Engineer: The target is a DUF982 domain-containing protein from Alphaproteobacteria, with this sequence: MTDTTRSRDPHDPKGLIREAFRIEGISPEECRSIFVDWALSLAAADPRPALGALLARHADAPAGHPMIAVLREGLADEPAPRRRGGRAARVPGG

The starting antibody Fv is: VH: EVQLQQSGTVLARPGTSVKMSCKASGYTFTSYSMHWVKQRPGQGLEWIGSIFPGNGNTNYKQKFKGKAKLTAVTSASTAYMEVNSLTNEDSAVYYCTRDDHIYGLEYWGQGTLVTVSA VL: DIQMTQTTSSLSASLGDRVTIGCRASQDIKRFVNWYQQKPDGAVRLLIYYANRLYSGVPSRFSGSGSGTHFSLTISNLEQEDIGTYFCHQDSSDPLTFGSGTKLEIK

The predicted pose of the binder on its target:
């Protein structure tokens, strides 16, 4: 594609997740394979910020899309929704 | 403060159509899918389908294809659902709800009651 | 389509009680279960997502558990405001589906 290498996303350096959403009828197994390759492509040790960003970037995907499920599973192995902590946190805890 | 404000109660005759609205505020309307859920009196919740206002893409449960039509007007931050060829089985409360891929159906409208009677 | 089954359609319990509401999926959905509360006036809110994660602003007396095909919602120390109907919901695959609901009344 004339535009595929422009505007590279640091959360998807090789565009692997983006391309997975373009594969009609992609299987859960194919999505898991792509996920592994994507994880290996990340410079950051903690993939959670990238997973959150990718879920937001692909908000137009169906809720039941197999890559959405894989990304959610990856993110949700981590505990926290947004909460108080650090410099940005001023939301009262529960 | 995300809010979903739905249009008021509708009394309709069989064979007609109803179009109900869901006005969104407090977030970027074009960045989240809007889902619709049906609840018949004394019954559970049933997913109808979704629309992504940013590009107009829709996804329907099979039984509602051709029965319900989801649209959005982005300049008004409003999603719509039209239900055609009304029968008694369409008498229900209809909810709009905003999907978030992490949290699921995170915010809900107050519901629109539709009553179909002769 | 994935069926979500809540065998208990209604419960009656006392203030301060601990209740558990079950939900079963017709196939393995891992932890892709959410729980919703519908108040008597019809208002619906999210309580639990991803089987056991508490949504922001929901009291800590609510908890969720389970994976695969068996899930539960537990409400400890019941309060008057907990009156309502509780639905499990799967978002593992389309079409999204809900359990039939469990109505909770306080005696």
């Amino acid at each position: 594609m004339t535009d595929t290498t422009r505007s590279r996303d640091p959360h998807d350096p090789k565009g692997l997740i983006r391309e997975a959403f373009r594969i009609e009828g992609i299987s859960p197994e194919e999505c898991r394979s792509i996920f592994v390759d994507w994880a290996l492509s990340l410079a950051a040790a903690d993939p959670r910020p990238a997973l959150g960003a990718l879920l937001a970037r692909h908000a137009d995907a169906p809720a039941g899309h197999p890559m959405i499920a894989v990304l959610r599973e990856g993110l949700a192995d981590e505990p926290a929704p947004r909460r108080r902590g650090g410099r940005a946190a001023r939301v009262p805890g529960g | 403060e995300v809010q979903l404000q739905q249009s008021g109660t509708v009394l309709a005759r069989p064979g007609t159509s109803v179009k109900m609205s869901c006005k969104a505020s407090g977030y970027t309307f074009t960045s989240y899918s809007m889902h619709w859920v049906k609840q018949r009196p004394g019954q559970g919740l049933e997913w109808i389908g979704s629309i992504f206002p940013g590009n107009g893409n829709t996804n329907y449960k099979q039984k509602f294809k051709g029965k319900a039509k989801l649209t959005a007007v982005t300049s008004a931050s409003t999603a719509y659902m039209e239900v055609n060829s009304l029968t008694n089985e369409d008498s229900a409360v209809y909810y709009c709800t905003r999907d978030d891929h992490i949290y699921g159906l995170e915010y809900w409208g107050q519901g629109t009651l539709v009553t179909v009677s002769a | 389509d994935i069926q979500m089954t809540q065998t208990t359609s209604s419960l009656s319990a006392s203030l301060g009680d601990r209740v558990t509401i079950g939900c079963r999926a017709s196939q393995d959905i891992k932890r892709f279960v959410n729980w919703y509360q519908q108040k008597p006036d019809g208002a619906v809110r999210l309580l639990i997502y991803y089987a056991n994660r508490l949504y922001s602003g929901v009291p800590s007396r609510f908890s969720g558990s389970g994976s695969g095909t068996h899930f539960s919602l537990t409400i400890s120390n019941l309060e008057q405001e907990d009156i309502g109907t509780y639905f499990c919901h799967q978002d593992s695959s389309d079409p999204l589906t809900f359990g039939s609901g469990t109505k909770l009344e306080i005696k």

Analyst: None of these binders has been made or tested, so every structure and binding effect is a prediction.

Engineer: With each chain numbered sequentially, H: for heavy and L: for light, does mutating L:Tyr49 to Asn change the binder's hold on the target?

Analyst: Yes, it is predicted to hold better, and this mutant becomes the parent sequence. The framework tyrosine has no stable target contact, and the smaller asparagine only grazes the target's Arg72, so the contacts hardly explain the gain.

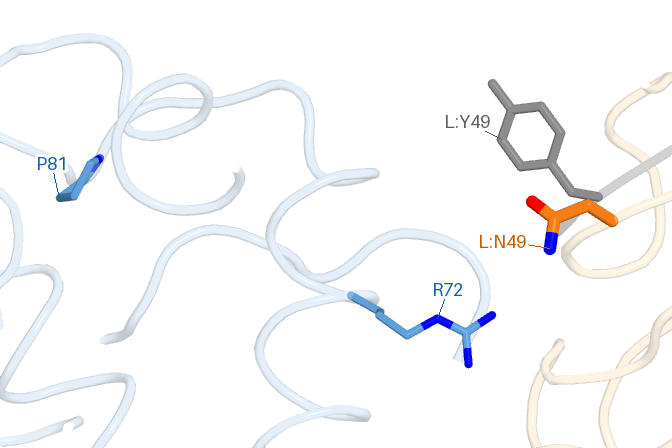
L:Tyr49 to Asn near target Arg72 and Pro81, with the old side chain gray, the new one orange and target residues blue. Here and below, any dashes link polar atoms that lie close in one sampled model; some don't hold up in repeat predictions, and the text doesn't count them.

Engineer: Does L:Val33 to Leu compromise recognition?

Analyst: No, predicted recognition is about the same. Neither side chain at this CDR-L1 position keeps contact with the target, and the parent sequence retains valine.

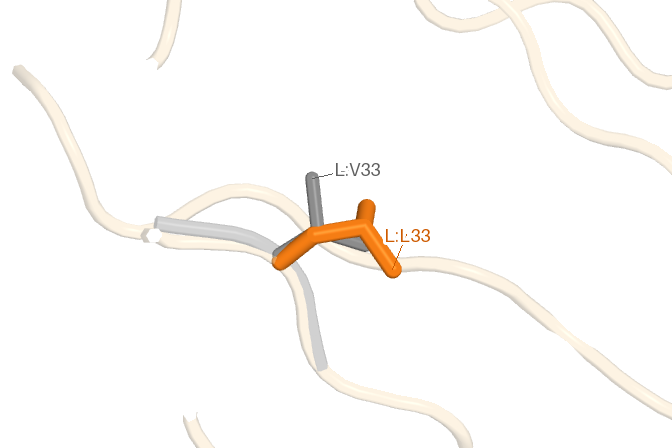
L:Val33 to Leu, with no target residue close enough to draw.

Engineer: Is combining H:Phe52 to Tyr, L:Phe32 to Val, L:Asn49 to Ser and L:Asp94 to Glu likely to hurt the interaction?

Analyst: Yes, it is expected to hurt badly. In the parent sequence, H:Phe52 rests against the target's Ala59 and Asp60, and L:Phe32 against its Ala69 and Arg72. L:Asn49 grazes that arginine, while L:Asp94 hydrogen-bonds to the target's Gly64 backbone. The mutant cannot be placed reliably. Losing the L:Phe32 ring may matter, but the four effects cannot be separated.

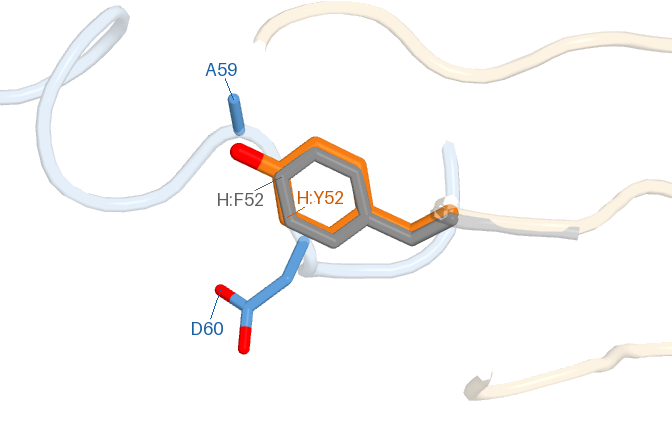
H:Phe52 to Tyr, overlaid on the parent pose beside target Ala59 and Asp60.

Engineer: How would you classify H:Asn55 to Gln, L:Lys30 to Arg, L:Tyr50 to Leu and L:Ser92 to Tyr together: enhancing, neutral or detrimental?

Analyst: Detrimental to predicted affinity. H:Gln55 preserves the hydrogen bond to the target's Asp60, and L:Arg30 the salt bridge to its Glu73. However, L:Arg30 now presses against the target's Arg32, an already close positive charge, and L:Leu50 only brushes the target's Ala76, where tyrosine packed. These costs may outweigh the light extra contacts of L:Tyr92 and a new hydrogen bond from H:Asn57 to the target's Asp60 backbone.

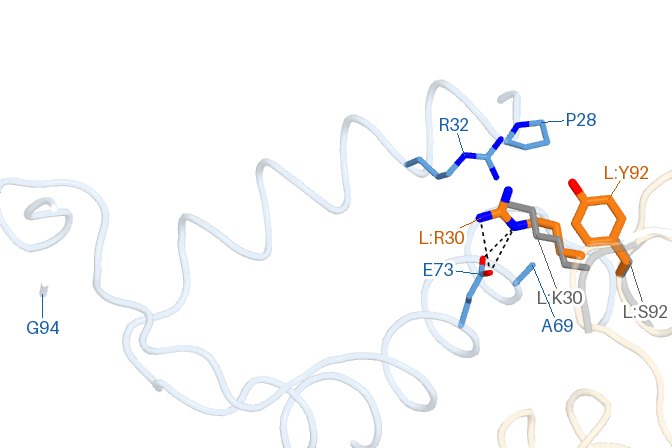
L:Lys30 to Arg and L:Ser92 to Tyr, with target Pro28, Arg32, Ala69 and Glu73.

Engineer: If we change only L:Phe32 to Met, does the binder hold on any differently?

Analyst: Yes, it loses much of its predicted hold, and no dependable pose emerges. Methionine is hydrophobic but flexible, which suggests that the target's Ala69 and Arg72 prefer the flat, rigid face of phenylalanine. An aromatic ring can also attract arginine's positive charge.

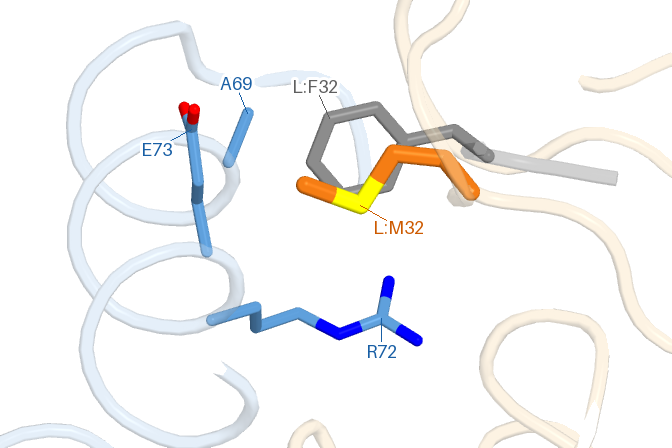
L:Phe32 to Met, with target Ala69, Arg72 and Glu73.

Engineer: Does H:Glu106 to Asp compromise recognition?

Analyst: Yes, predicted recognition suffers severely. This CDR-H3 glutamate has no lasting target contact, yet shortening it by one carbon leaves the binder's placement uncertain. The contacts do not explain why.

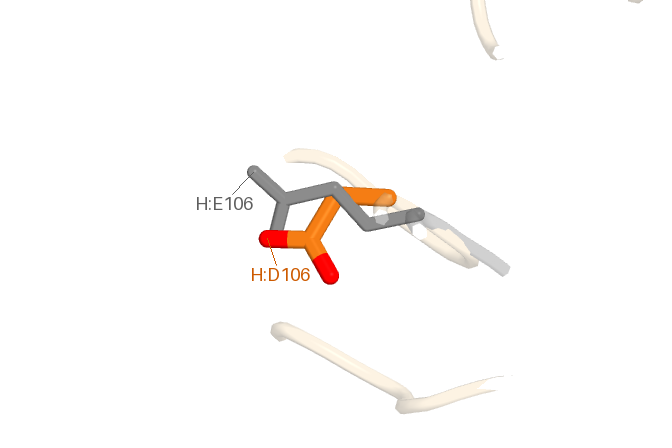
H:Glu106 to Asp, with no target residue within drawing range.

Engineer: Would H:Ser33 to Gly, H:Asn55 to Asp, L:Arg53 to Glu and L:Ser93 to Pro hurt the interaction?

Analyst: Yes, the modelled interaction is far worse, with no trustworthy pose. H:Ser33, L:Arg53 and L:Ser93 only skim the target in the parent sequence, but H:Asn55 hydrogen-bonds to the target's Asp60. An aspartate there could repel that acid, while glycine and proline could alter loop shapes.

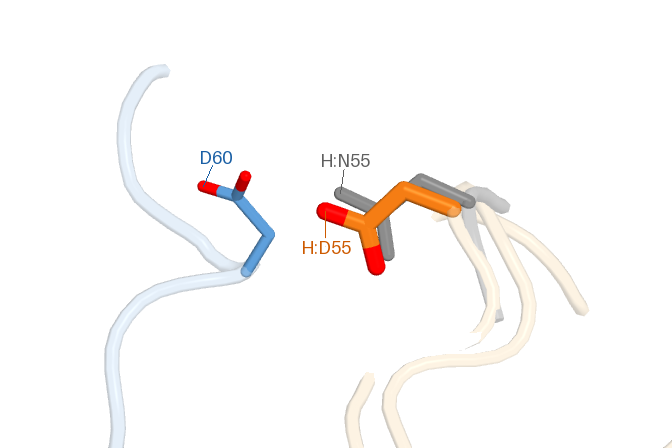
H:Asn55 to Asp, overlaid on the parent pose beside target Asp60.

Engineer: Classify H:Phe52 to Leu, H:Asp99 to Glu, L:Arg31 to Met and L:Phe32 to Tyr as a set.

Analyst: Strongly detrimental in the prediction, with the binding geometry unresolved. H:Asp99 grazes the target's Ala63 and L:Arg31 has no regular partner, whereas both phenylalanines supply packing. Removing one ring and adding a hydroxyl to the other may spoil that fit, though neither change is isolated.

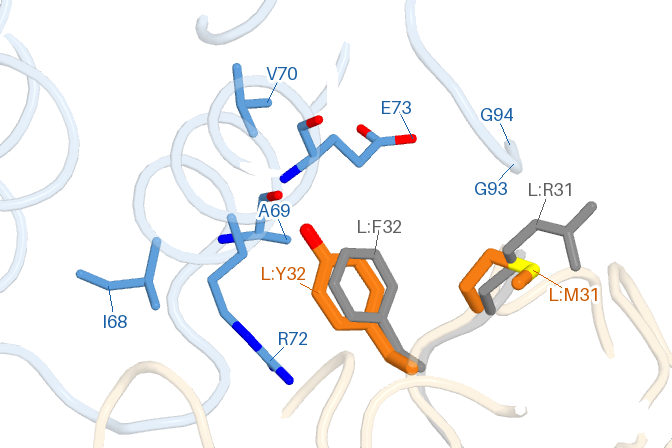
L:Phe32 to Tyr and L:Arg31 to Met, overlaid on the parent pose near target Ala69, Arg72 and Glu73.

Engineer: With L:Arg31 to Thr, L:Asn49 to Gly, L:Tyr50 to His and L:Asp91 to Pro, does the hold change?

Analyst: Yes, the predicted hold is far weaker, and the mutant has no reliable placement. In the parent sequence, L:Asp91 in CDR-L3 forms a salt bridge with the target's Arg72, which proline cannot do. That is a plausible cause, although the mutant also replaces the tyrosine lying against the target's Ala76 and gives up the helpful L:Asn49.

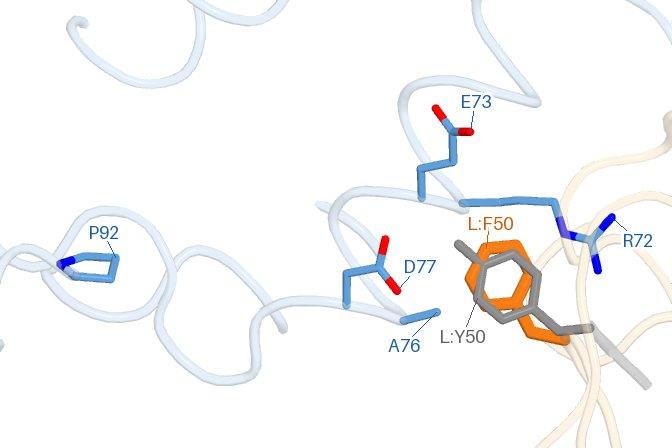
L:Tyr50 to Phe, with target Arg72, Glu73, Ala76 and Asp77.

Engineer: That mutant belongs after one combining H:Asn55 to Gln, H:Asn59 to Tyr, L:Tyr50 to Phe and L:Leu96 to Asn. Does this combination compromise recognition?

Analyst: Yes, predicted recognition falls sharply, without a convincing pose. L:Leu96 normally sits against the target's Ala63, whose methyl group may suit polar asparagine poorly. The mutant also enlarges H:Asn59 beside the target's Pro62, lengthens the partner of its Asp60 and removes the L:Tyr50 hydroxyl, so the cause remains open. Neither combination is kept.

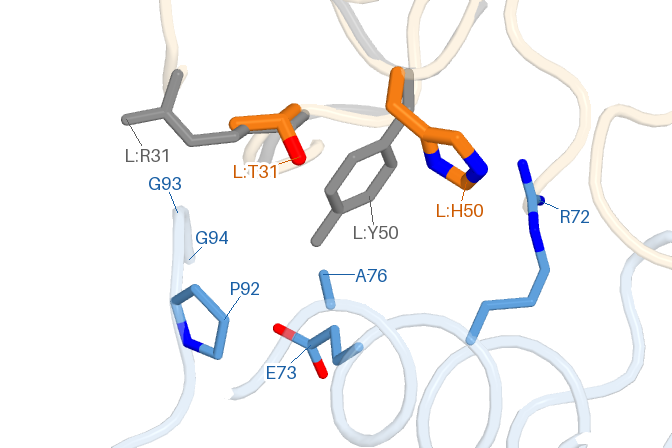
L:Tyr50 to His and L:Arg31 to Thr, overlaid on the parent pose near target Arg72, Glu73 and Ala76.

Engineer: Are H:His101 to Pro, H:Ile102 to Ala, L:Arg31 to Ser and L:Asp94 to Tyr likely to hurt?

Analyst: Yes, a large loss is predicted, and the pose becomes uncertain. H:His101 in CDR-H3 hydrogen-bonds to the target's backbone at His58, Ala59 and Ala61, and its own backbone bonds to the target's Arg72. H:Ile102 covers the target's Leu55 and Leu75. Proline cannot donate hydrogen bonds and alanine offers little hydrophobic surface, so both anchors are probably weakened. The L:Asp94 bond to the target's Gly64 is also at risk.

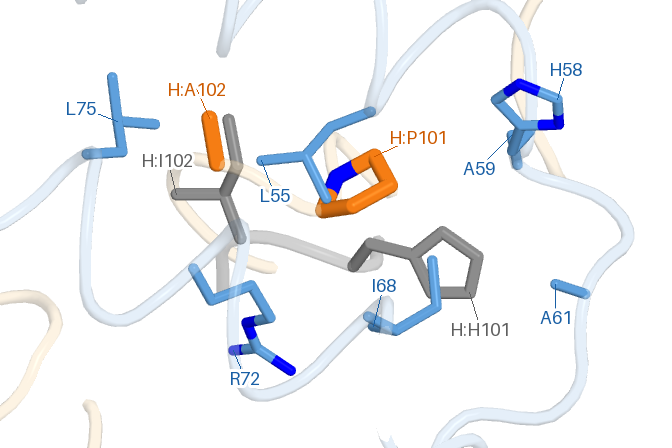
H:His101 to Pro and H:Ile102 to Ala, with target Leu55, His58, Ala59, Ala61, Arg72 and Leu75.

Engineer: Is H:His101 to Tyr alone enhancing, neutral or detrimental?

Analyst: Heavily detrimental to computed affinity, again without a settled pose. Histidine fits against the target's Ala59 and Ile68 while bonding to the nearby backbone. Tyrosine is longer and lacks the ring nitrogens, so it probably cannot do both jobs.

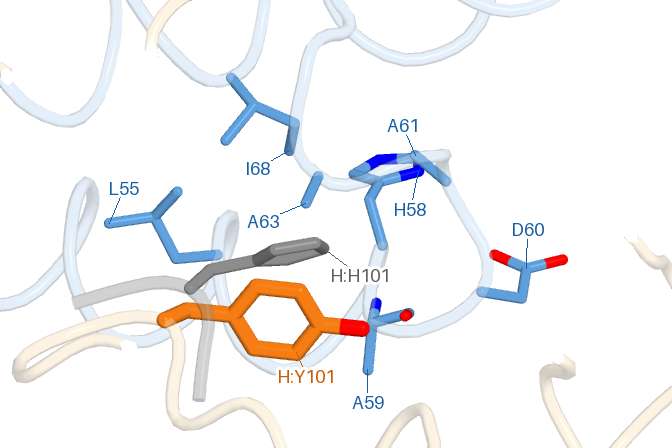
H:His101 to Tyr, overlaid on the parent pose among target His58, Ala59, Ala61 and Ile68.

Engineer: If we pair H:Asp99 to Phe with H:Glu106 to Asp, does the binder hold differently?

Analyst: Yes, it is predicted to hold far better, and both mutations enter the parent sequence. H:Phe99 packs against the target's Ala63, which aspartate only grazed, while H:Asp106 makes no persistent contact. Since H:Glu106 to Asp alone is harmful, the gain points to phenylalanine, presumably because a nonpolar ring suits alanine better than a charge does. Whether it needs H:Asp106 alongside is unknown.

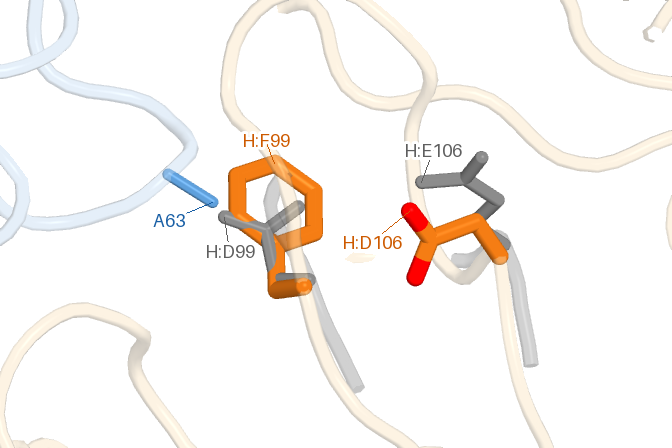
H:Asp99 to Phe and H:Glu106 to Asp, with target Ala63.

Engineer: Does H:Asn55 to Arg compromise recognition?

Analyst: No, modelled recognition is essentially unchanged, so the parent sequence stays. Arginine replaces the hydrogen bond to the target's Asp60 with packing and a salt bridge. The pose shifts, and H:Asn57 bonds to the same residue's backbone. The cost of ordering and dehydrating a long, charged side chain may offset these additions.

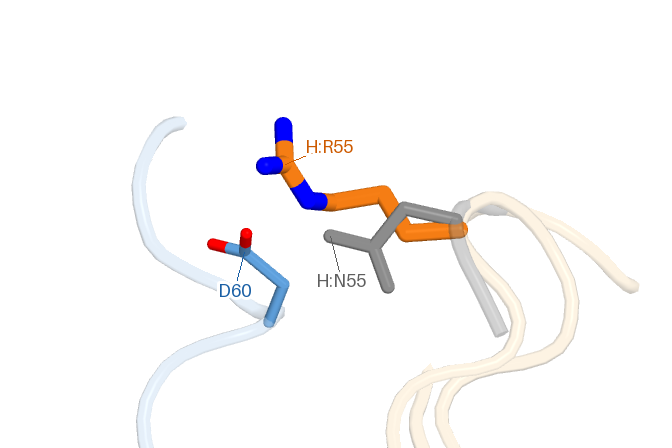
H:Asn55 to Arg, with target Asp60.

Engineer: Would H:Phe99 to Trp with L:Leu96 to Gln hurt the interaction?

Analyst: No, it is expected to stay about the same, and neither is kept. Tryptophan reaches the target's Arg72 as well as Ala63, but glutamine gives up most of leucine's contact with that alanine. H:His101 also loses its bond to the target's Ala59 backbone. The gains and losses may cancel.

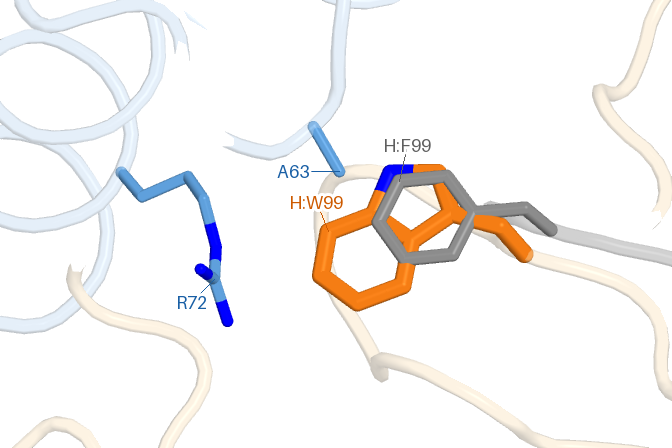
H:Phe99 to Trp, with target Ala63 and Arg72.

Engineer: Classify the combination of H:Asn55 to Lys, L:Arg31 to Lys, L:Tyr50 to Ser and L:Leu96 to Phe.

Analyst: Enhancing for predicted affinity, and all four join the parent sequence. H:Lys55 forms a salt bridge with the target's Asp60, L:Phe96 maintains packing against its Ala63, and L:Asp91 gains a backbone hydrogen bond to its Arg72. L:Lys31 has no steady partner, and L:Ser50 gives up packing against the target's Ala76. Also lost are the L:Lys30 salt bridge to target Glu73 and the bonds from H:His101 and L:Arg53 to the target's Ala59 and Ala76 backbones. The new charge pair and larger hydrophobe may compensate, but no single mutation can take credit.

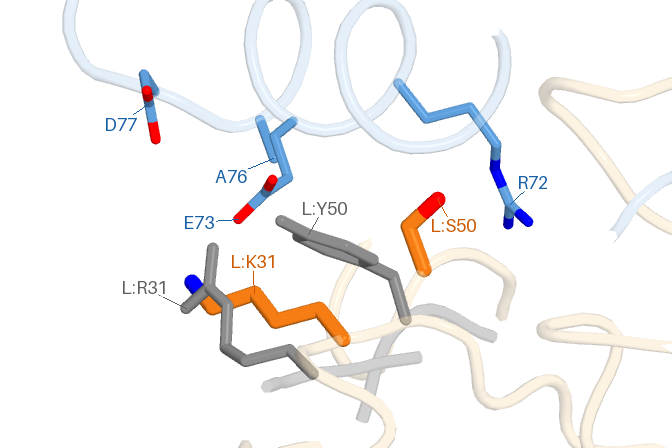
L:Tyr50 to Ser and L:Arg31 to Lys, with target Arg72, Glu73, Ala76 and Asp77.

Engineer: Does H:Asn57 to Leu with L:Phe32 to Leu alter the hold?

Analyst: Yes, the predicted hold weakens greatly. Either residue at H:57 just brushes the target's Asp60. L:Leu32 still meets the target's Ala69 and Arg72 and adds Glu73, and L:Lys31 reaches its Ala76. However, H:His101 loses its bonds to the target's His58 and Ala61 backbones, which the extra packing apparently cannot replace.

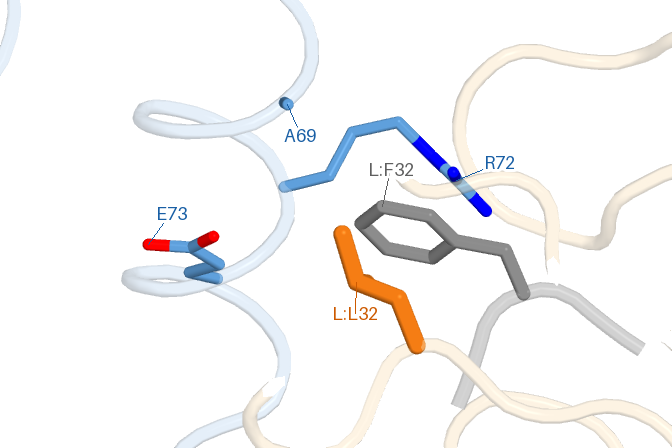
L:Phe32 to Leu, with target Ala69, Arg72 and Glu73.

Engineer: Which design is best overall?

Analyst: The one carrying H:Lys55, H:Phe99, H:Asp106, L:Lys31, L:Asn49, L:Ser50 and L:Phe96. It has a confidently modelled interface and is predicted to bind far better than the starting Fv: VH: EVQLQQSGTVLARPGTSVKMSCKASGYTFTSYSMHWVKQRPGQGLEWIGSIFPGKGNTNYKQKFKGKAKLTAVTSASTAYMEVNSLTNEDSAVYYCTRFDHIYGLDYWGQGTLVTVSA VL: DIQMTQTTSSLSASLGDRVTIGCRASQDIKKFVNWYQQKPDGAVRLLINSANRLYSGVPSRFSGSGSGTHFSLTISNLEQEDIGTYFCHQDSSDPFTFGSGTKLEIK

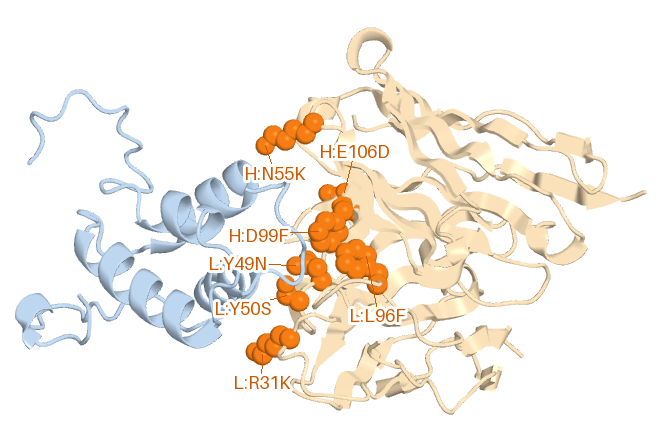
The final complex, with the target pale blue, the binder pale orange and the side chains that differ from the start as orange spheres.

Engineer: What does this target want from a binder?

Analyst: The predictions favor histidine at H:101, bonding to the target's His58 and Ala61 backbones, beside hydrophobic H:Ile102 on its Leu55 and Leu75. They favor meeting the target's Arg72 with both the ring of L:Phe32 and the acid of L:Asp91, and covering its Ala63 with large nonpolar side chains at H:99 and L:96. Around the target's Ala59 and Asp60, the best design keeps H:Phe52 and a hydrogen-bond donor at H:55, although a positive charge there is not enough by itself to improve predicted binding.

They argue most directly against replacing H:His101 or L:Phe32. Less certainly, since these changes come in groups, they discourage an acid at H:55, proline at L:91 and crowding the target's Arg32 with positive charge.